Client: The target is small ribosomal subunit protein uS5 from Leptospira interrogans serogroup Icterohaemorrhagiae serovar Lai.

Target sequence: MAYQDEESKEYSEKVVKIDRVAKVVKGGRRFSFNALSVVGDQRGKVGIGFGKANEVPDAIRKSIESAKKHLVKINFKGHTIPHEVIGKFKSARVILKPSTAGTGIIAGASVRSIVEKAGIQDVLTKSWGSSNPVNIVKATLDALEQLETPILAAKKRGISLNKLFGKD

Starting minibinder: SLIKEYEREFRELFKNDPEEFEQKFKYLIEELKRRAEEDDDDDDDDDGFDYKASARSLIVLYKLAKEDPDNADTFLDIMAIAAAQ

This is the structural model for those sequences.
Amino acid sequence: MAYQDEESKEYSEKVVKIDRVAKVVKGGRRFSFNALSVVGDQRGKVGIGFGKANEVPDAIRKSIESAKKHLVKINFKGHTIPHEVIGKFKSARVILKPSTAGTGIIAGASVRSIVEKAGIQDVLTKSWGSSNPVNIVKATLDALEQLETPILAAKKRGISLNKLFGKD
Amino acid sequence: SLIKEYEREFRELFKNDPEEFEQKFKYLIEELKRRAEEDDDDDDDDDGFDYKASARSLIVLYKLAKEDPDNADTFLDIMAIAAAQ
């Protein structure tokens, strides 16, 4: 039952980006902060979250809380991914490719922050179209959400495969 | 702009002379704490500058920059903005 004890488990957390946000207050301009964080259990659950606050520690705390509410479960194949995928967000594009054991994570910092927290140990990646870490992280998560195991794909098409024996 | 000049100065000092950066950082934190004590004497807790909050944010940003050198510039840039407030 370790699967159902996630609330008591330690999540690995990483702050990806902090931005200032201009805030109009009585007497002038002040800044608040927006934080983007990633959380994951290295066992296939990973999420991102945003937090906004007047202080950096509070923005980070809120972003981590938000990330824990938006966890997605991804499908592995051993220590890598089951198939190639392309994720998209705005102009950002990220491709993830399966790789052999021992390859490691070949990724820029933004992509690495997500795939590492998800528990992927071997993967080849490339990003293009945007240099914005927020967009790259969101595109990476989009790619991860598309992953299907070969068993799941075959199960979805099981009836089709039986008919395919006689035709396409 | 003045903030961009602070960002450049913070990055250069952190990279080239981290010991001096740390000493200047400690001085800044002590100054913020001293100013926070002056505000406590006033009893007015309205939206004046919150020196304690600024100190807390700067401490976290410095820790993040030390722990993640590859991304240190992003945290140092935010530190410069927080320090200019």

Consultant: All structures and binding changes here are computational predictions, not experimental observations.

Client: The first mutant changes binder Asp47 to Glu and Ser57 to Asn. Asp47, in a loop, has no lasting target contact. Ser57, in helix 3, rests against target Val56 and hydrogen-bonds to its backbone. How does it rank?

Consultant: Above the starting design in predicted binding, so it becomes the parent sequence. Glu47 stays unengaged, while Asn57 keeps the Val56 contacts and also reaches target Phe33. The longer polar side chain probably helps, though the substitutions are not separated.

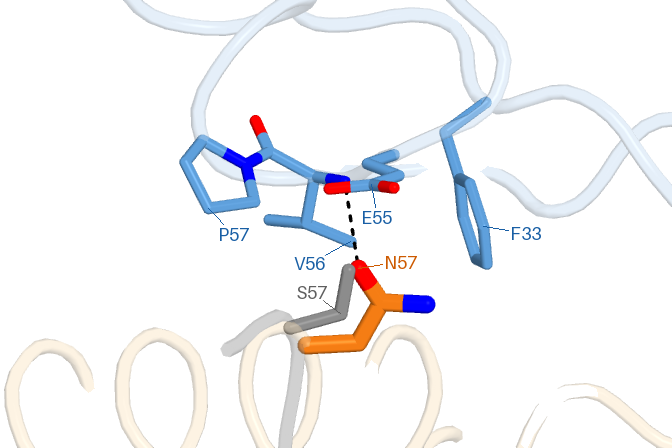
Binder Ser57 to Asn near target Phe33, Glu55, Val56 and Pro57, with the old side chain gray, the new one orange and target residues blue. Here and below, any dashes link polar atoms that lie close in one sampled model; some don't hold up in repeat predictions, and the text doesn't count them.

Client: Consider Ile78 to Leu in helix 4, where isoleucine lies against target Ile18 and Asp19. Does it raise, lower or preserve binding?

Consultant: It lowers predicted binding, and no reliable pose emerges. Both residues are hydrophobic and equal in size, so branching may matter here.

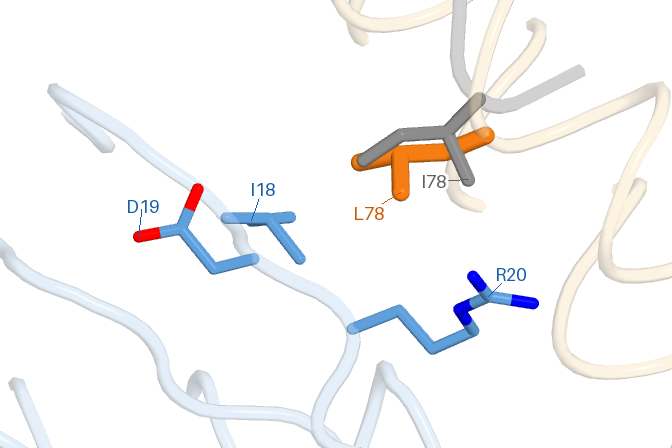
Ile78 to Leu beside target Ile18, Asp19 and Arg20.

Client: Characterise Asn71 to Leu. This helix 4 asparagine hydrogen-bonds to the backbone of target Val16.

Consultant: Greatly improved predicted binding, and the parent sequence takes it on. Leu71 lies against target Lys17, plausibly along its hydrocarbon stretch. Binder Thr74 gains a hydrogen bond to the target's Ile18 backbone, and binder Asp45 and Asp50 engage target Arg30. Binder Phe75 leaves target Val15 and Ile18, and binder Ile78 also leaves Ile18, so the benefit may involve broader resettling.

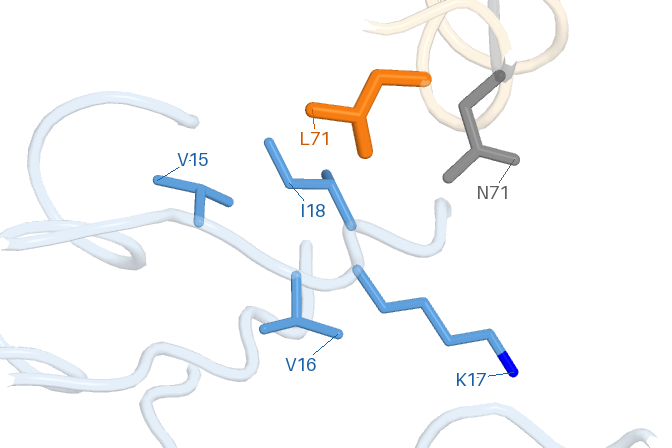
Asn71 to Leu near target Val15, Val16, Lys17 and Ile18, with the old binder overlaid on the new pose.

Client: Does Arg56 to Gln with Leu61 to Ile improve binding? In helix 3, Arg56 forms a salt bridge with target Glu55, and Leu61 nestles against target Ile18 and Val56.

Consultant: No, predicted binding declines sharply. Gln56 only grazes Glu55, Ile61 has no lasting contact, and binder Gly48 loses its backbone hydrogen bond to target Arg30. Lost charge pairing, lost packing or both could be responsible.

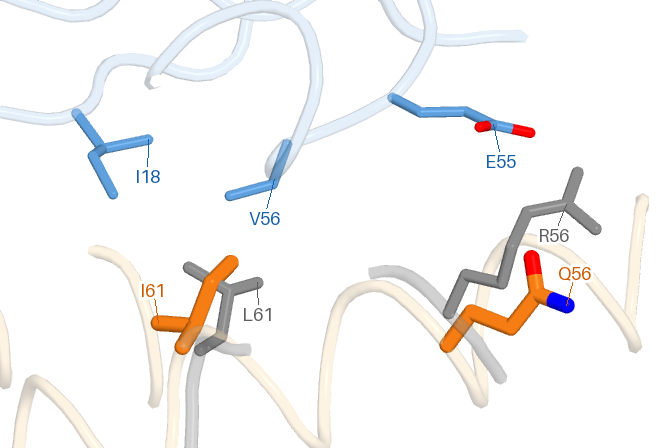
Leu61 to Ile and Arg56 to Gln with target Ile18, Glu55 and Val56.

Client: Predict the consequence of Lys33 to Glu with Asp77 to Glu. Lys33, in helix 2, has no persistent target contact; Asp77, in helix 4, pairs with target Arg20.

Consultant: Probably weaker engagement. Glu33 remains unengaged and Glu77 keeps the salt bridge. Binder Asp45 loses its backbone hydrogen bond to target Arg30, but the contacts give no clear explanation.

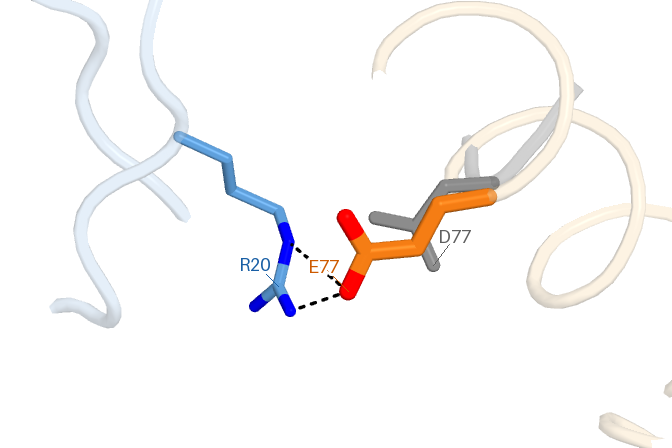
Asp77 to Glu beside target Arg20.

Client: Where does Asn57 to Ile rank? The asparagine touches target Phe33, Glu55 and Val56, hydrogen-bonding to the Val56 backbone.

Consultant: Far below the parent sequence in predicted binding, with no dependable pose. Isoleucine's side chain cannot hydrogen-bond, and its branching next to the backbone may fit poorly.

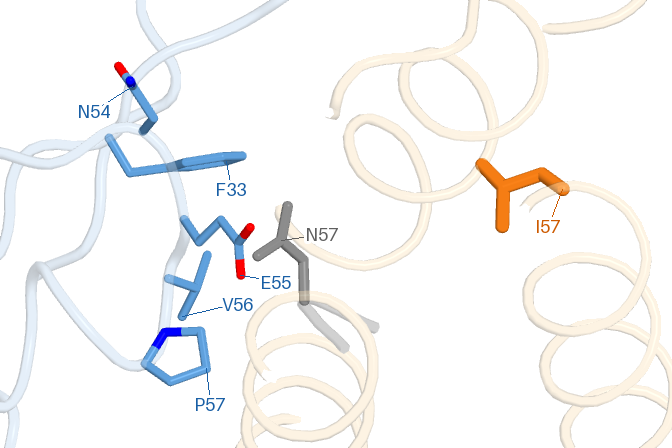
Asn57 to Ile overlaid on the earlier pose, with target Phe33, Asn54, Glu55, Val56 and Pro57.

Client: Consider Asp50 to Gln, at a loop residue that lies against target Arg30 in a salt bridge. What happens to binding?

Consultant: It is roughly preserved in the prediction, and the parent sequence stays. Gln50 still touches Arg30. The backbone hydrogen bonds from binder Asp45 and Gly48 to Arg30 disappear, as does binder Ile81's contact with target Phe31, but binder Asp46 now pairs with Arg30. Neighbouring acids seem able to cover for one another.

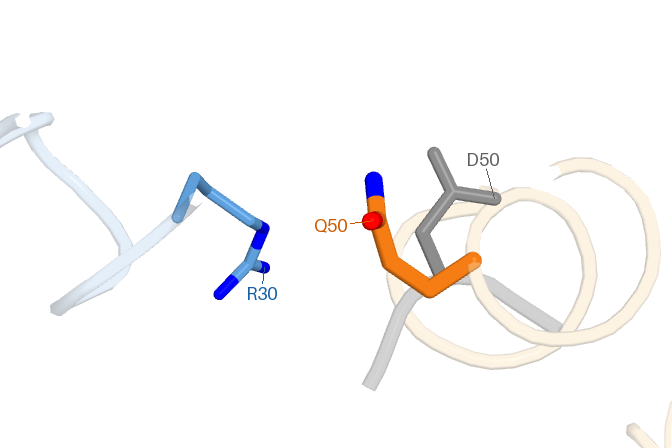
Asp50 to Gln beside target Arg30.

Client: Characterise Ala53 to Leu with Asp77 to Phe. Ala53, in helix 3, sits against target Glu55, and Asp77 pairs with target Arg20.

Consultant: Impaired binding is predicted. Leu53 still meets Glu55, but Phe77 merely brushes Arg20. Binder Asn57 trades its Glu55 contact for a hydrogen bond to the target's Asn54 backbone. The missing salt bridge or added bulk at 53 could each contribute.

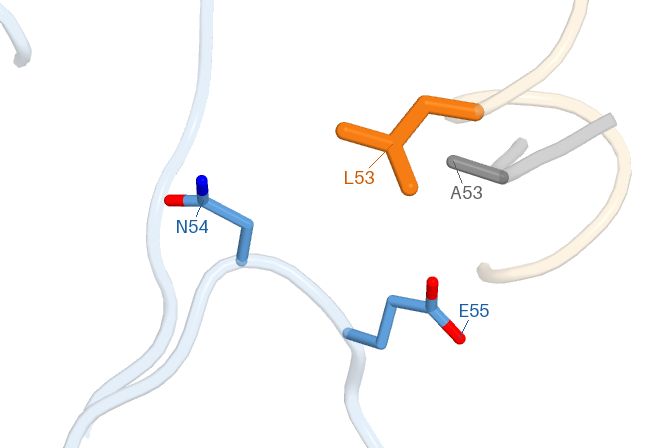
Ala53 to Leu beside target Asn54 and Glu55.

Client: Does Leu64 to Arg with Asp70 to Gln improve binding? Leu64, in helix 3, lightly touches target Val15, Ile18 and Ile60; Asp70, in helix 4, grazes target Ala109.

Consultant: No, predicted binding falls steeply, leaving the pose uncertain. A charge facing that hydrophobic patch is a plausible cause, although Gln70 may share the blame.

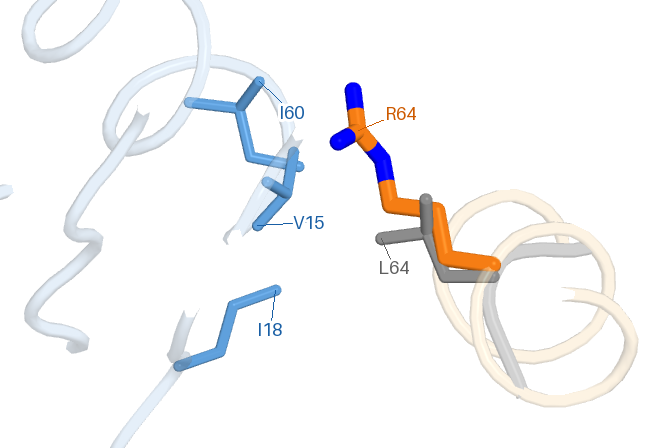
Leu64 to Arg overlaid on the earlier pose, with target Val15, Ile18 and Ile60.

Client: What do you expect from Ala53 to Ile alone, at that contact with target Glu55?

Consultant: Probably much weaker engagement, with no trustworthy pose. Space looks limited. Since the Leu53 mutant keeps a pose, bulk close to the backbone may be especially awkward.

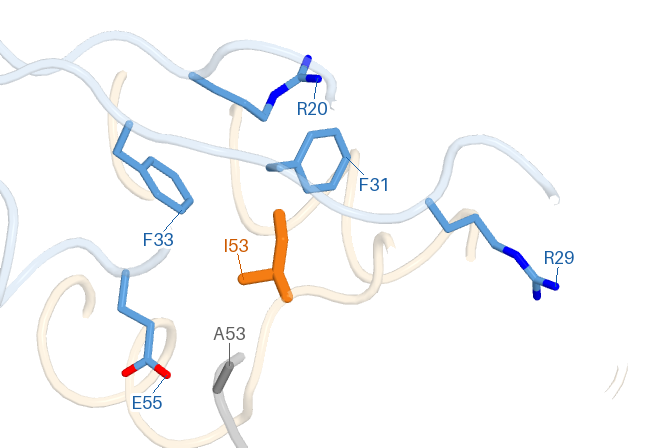
Ala53 to Ile overlaid on the earlier pose, with target Arg20, Arg29, Phe31, Phe33 and Glu55.

Client: How does Leu61 to Phe with Asp68 to Lys rank? Leu61 contacts target Ile18 and Val56, while Asp68, in a loop, pairs with target Lys14.

Consultant: Far below the parent sequence in the prediction, without a credible pose. The ring may crowd the hydrophobic contact, and Lys68 would replace attraction with repulsion. Their effects cannot be separated.

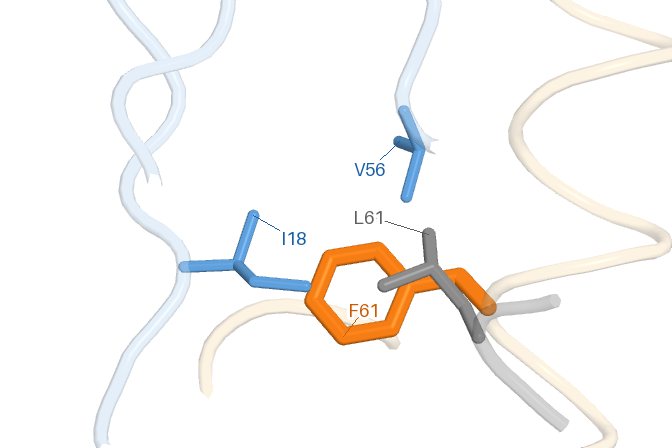
Leu61 to Phe beside target Ile18 and Val56.

Client: Consider Gly48 to Tyr with Asn57 to Ile. The loop glycine's backbone hydrogen-bonds to target Arg30, and Asn57 bonds to the target's Val56 backbone. Does binding rise, fall or hold?

Consultant: It is predicted to fall sharply, and the pose is unresolved. Ile57 does that alone, so we learn little about Tyr48.

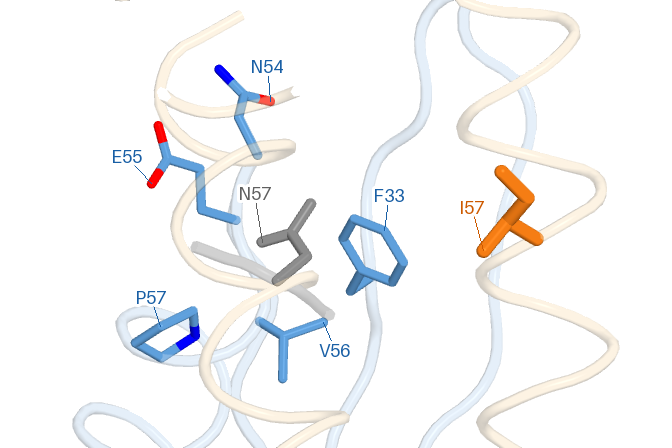
Asn57 to Ile superimposed on the earlier pose, near target Phe33, Asn54, Glu55, Val56 and Pro57.

Client: Characterise Asn57 to Thr, at the same site among target Phe33, Glu55 and Val56.

Consultant: Severely impaired predicted binding. Thr57 keeps only Phe33 and loses the hydrogen bond, though binder Ile78 gains contact with target Phe31. Serine makes that bond in the starting design, so threonine's extra methyl group may prevent a suitable orientation.

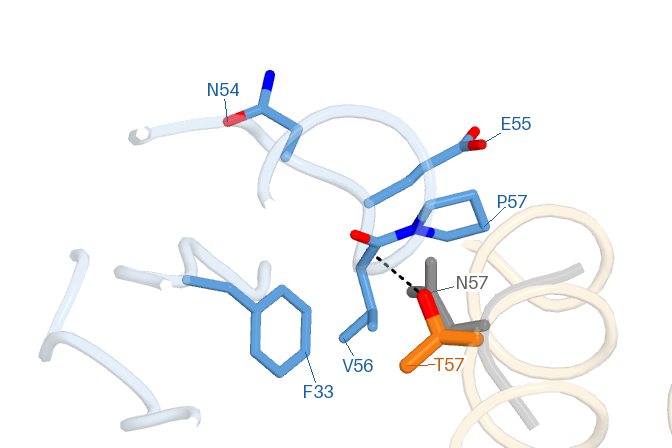
Asn57 to Thr among target Phe33, Asn54, Glu55, Val56 and Pro57.

Client: Is binding improved by Phe49 to Tyr with Leu61 to Asn? Phe49, in a loop, skims target Arg29 and Arg30; Leu61 rests on target Ile18 and Val56.

Consultant: No, a large decline is predicted, with no reliable placement. A polar amide probably suits those hydrophobic partners poorly, but Tyr49's part is unknown.

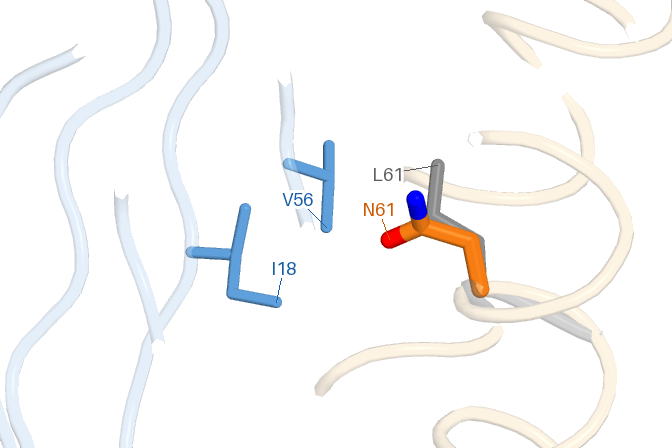
Leu61 to Asn overlaid on the earlier pose, with target Ile18 and Val56.

Client: Predict the effect of Glu47 to Trp with Asn57 to Val. Glu47 now grazes target Arg29, and Asn57 holds the target's Val56 backbone.

Consultant: Probably far weaker engagement, and no convincing pose. Valine branches like isoleucine and threonine and has no side-chain hydrogen bond to offer, which could explain the result whatever Trp47 does.

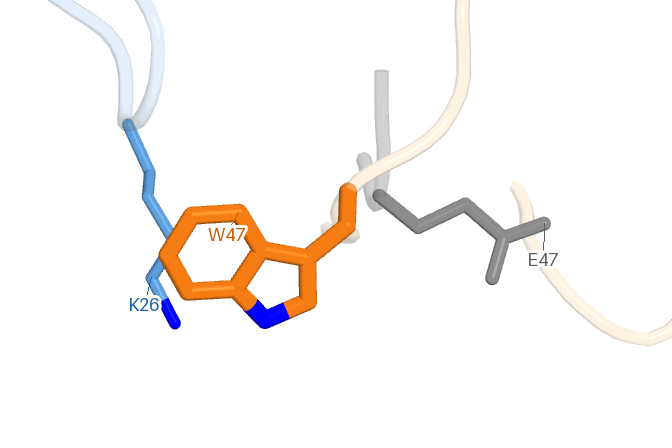
Glu47 to Trp overlaid on the earlier pose, with target Lys26.

Client: Where does Leu64 to Trp rank, given leucine's light contact with target Val15, Ile18 and Ile60?

Consultant: Far below the parent sequence in predicted binding, with no settled pose. Tryptophan is probably too large; a light contact need not mean spare room.

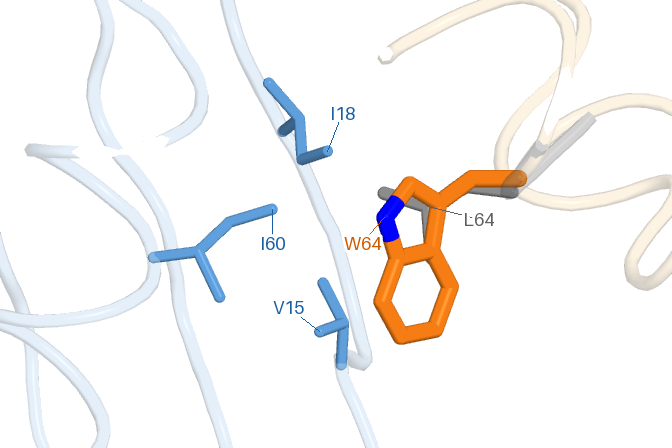
Leu64 to Trp beside target Val15, Ile18 and Ile60.

Client: Consider Glu47 to Gly with Thr74 to Val. Glu47 skims target Arg29, while Thr74, in helix 4, touches target Ile18 and hydrogen-bonds to its backbone. Does this raise, lower or preserve binding?

Consultant: It raises predicted binding, and both substitutions join the parent sequence. Gly47 brushes target Val25, Lys26 and Arg30, and Val74 stays against Ile18 without the hydrogen bond. Binder Asp45 loses its backbone bond to Arg30, and binder Asp50 its salt bridge there. Hydrophobic packing or a more flexible loop may outweigh these losses, but neither substitution is isolated.

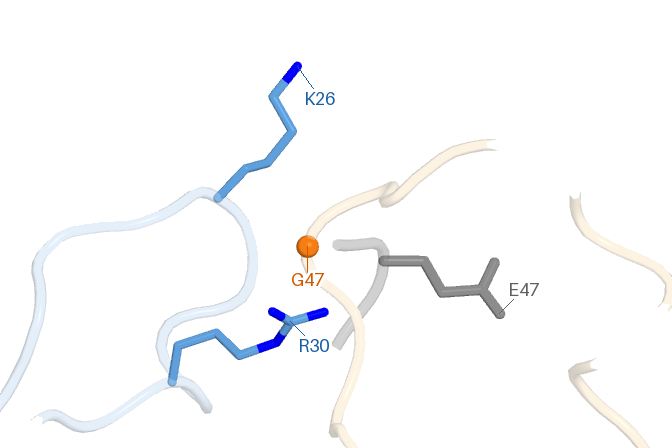
Glu47 to Gly near target Lys26 and Arg30, with the old binder overlaid on the new pose.

Client: Characterise Asn57 to Thr with Leu71 to Asn. Asn57 still contacts target Phe33, Glu55 and Val56, including the backbone bond, and Leu71 lies against target Lys17.

Consultant: Greatly impaired predicted binding. The pose shifts, and Thr57 touches Phe33 and Val56 without the hydrogen bond. Asn71 meets Lys17 and bonds to the target's Ile18 backbone. Binder Ala53 leaves target Glu55, and binder Ile78 leaves target Arg20. Earlier single substitutions suggest that both changes hurt.

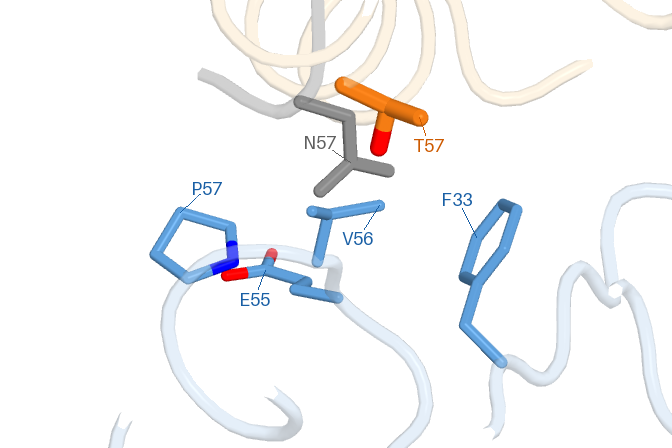
Asn57 to Thr with target Phe33, Glu55, Val56 and Pro57.

Client: Which design is best overall?

Consultant: The one carrying Asp47 to Gly, Ser57 to Asn, Asn71 to Leu and Thr74 to Val. Its modelled interface is confident, and its predicted binding far exceeds the starting design's.

Final sequence: SLIKEYEREFRELFKNDPEEFEQKFKYLIEELKRRAEEDDDDDDDDGGFDYKASARNLIVLYKLAKEDPDLADVFLDIMAIAAAQ

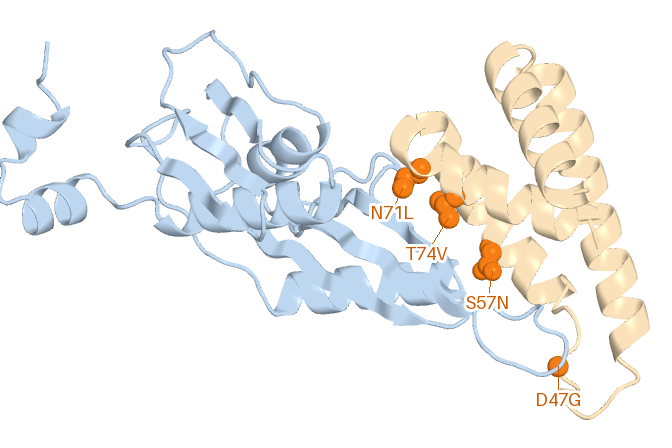
The final complex, with the target pale blue, the binder pale orange and side chains that differ from the start as orange spheres.

Client: What does this target want from a binder?

Consultant: The predictions favor a closely fitted hydrophobic core. In helix 3, binder Val60, Leu61 and Leu64 cover target Val15, Ile18, Val56 and Pro57. Small Ala53 sits against target Glu55, and Asn57 supplies a polar side chain that reaches the target's Val56 backbone. In helix 4, binder Leu71 lies on target Lys17 and Val74 on Ile18, while Ile78 and Ile81 cover target Arg20, Phe31 and Phe33.

Around that core, they favor complementary charges: binder Arg56 with target Glu55, Asp68 with Lys14, and Asp77 with Arg20, though none is tested alone. Target Arg30 meets binder Asp45 and the Gly48 backbone, and seems to accept different acidic partners. Binder Asp50 ends up near the like charge of target Glu55.

They disfavor isoleucine, threonine and probably valine at binder position 57, bulk at 53 or 64, leucine at 78 and a return to asparagine at 71. Every mutant replacing Leu61 also fares much worse in the predictions, though always alongside another substitution.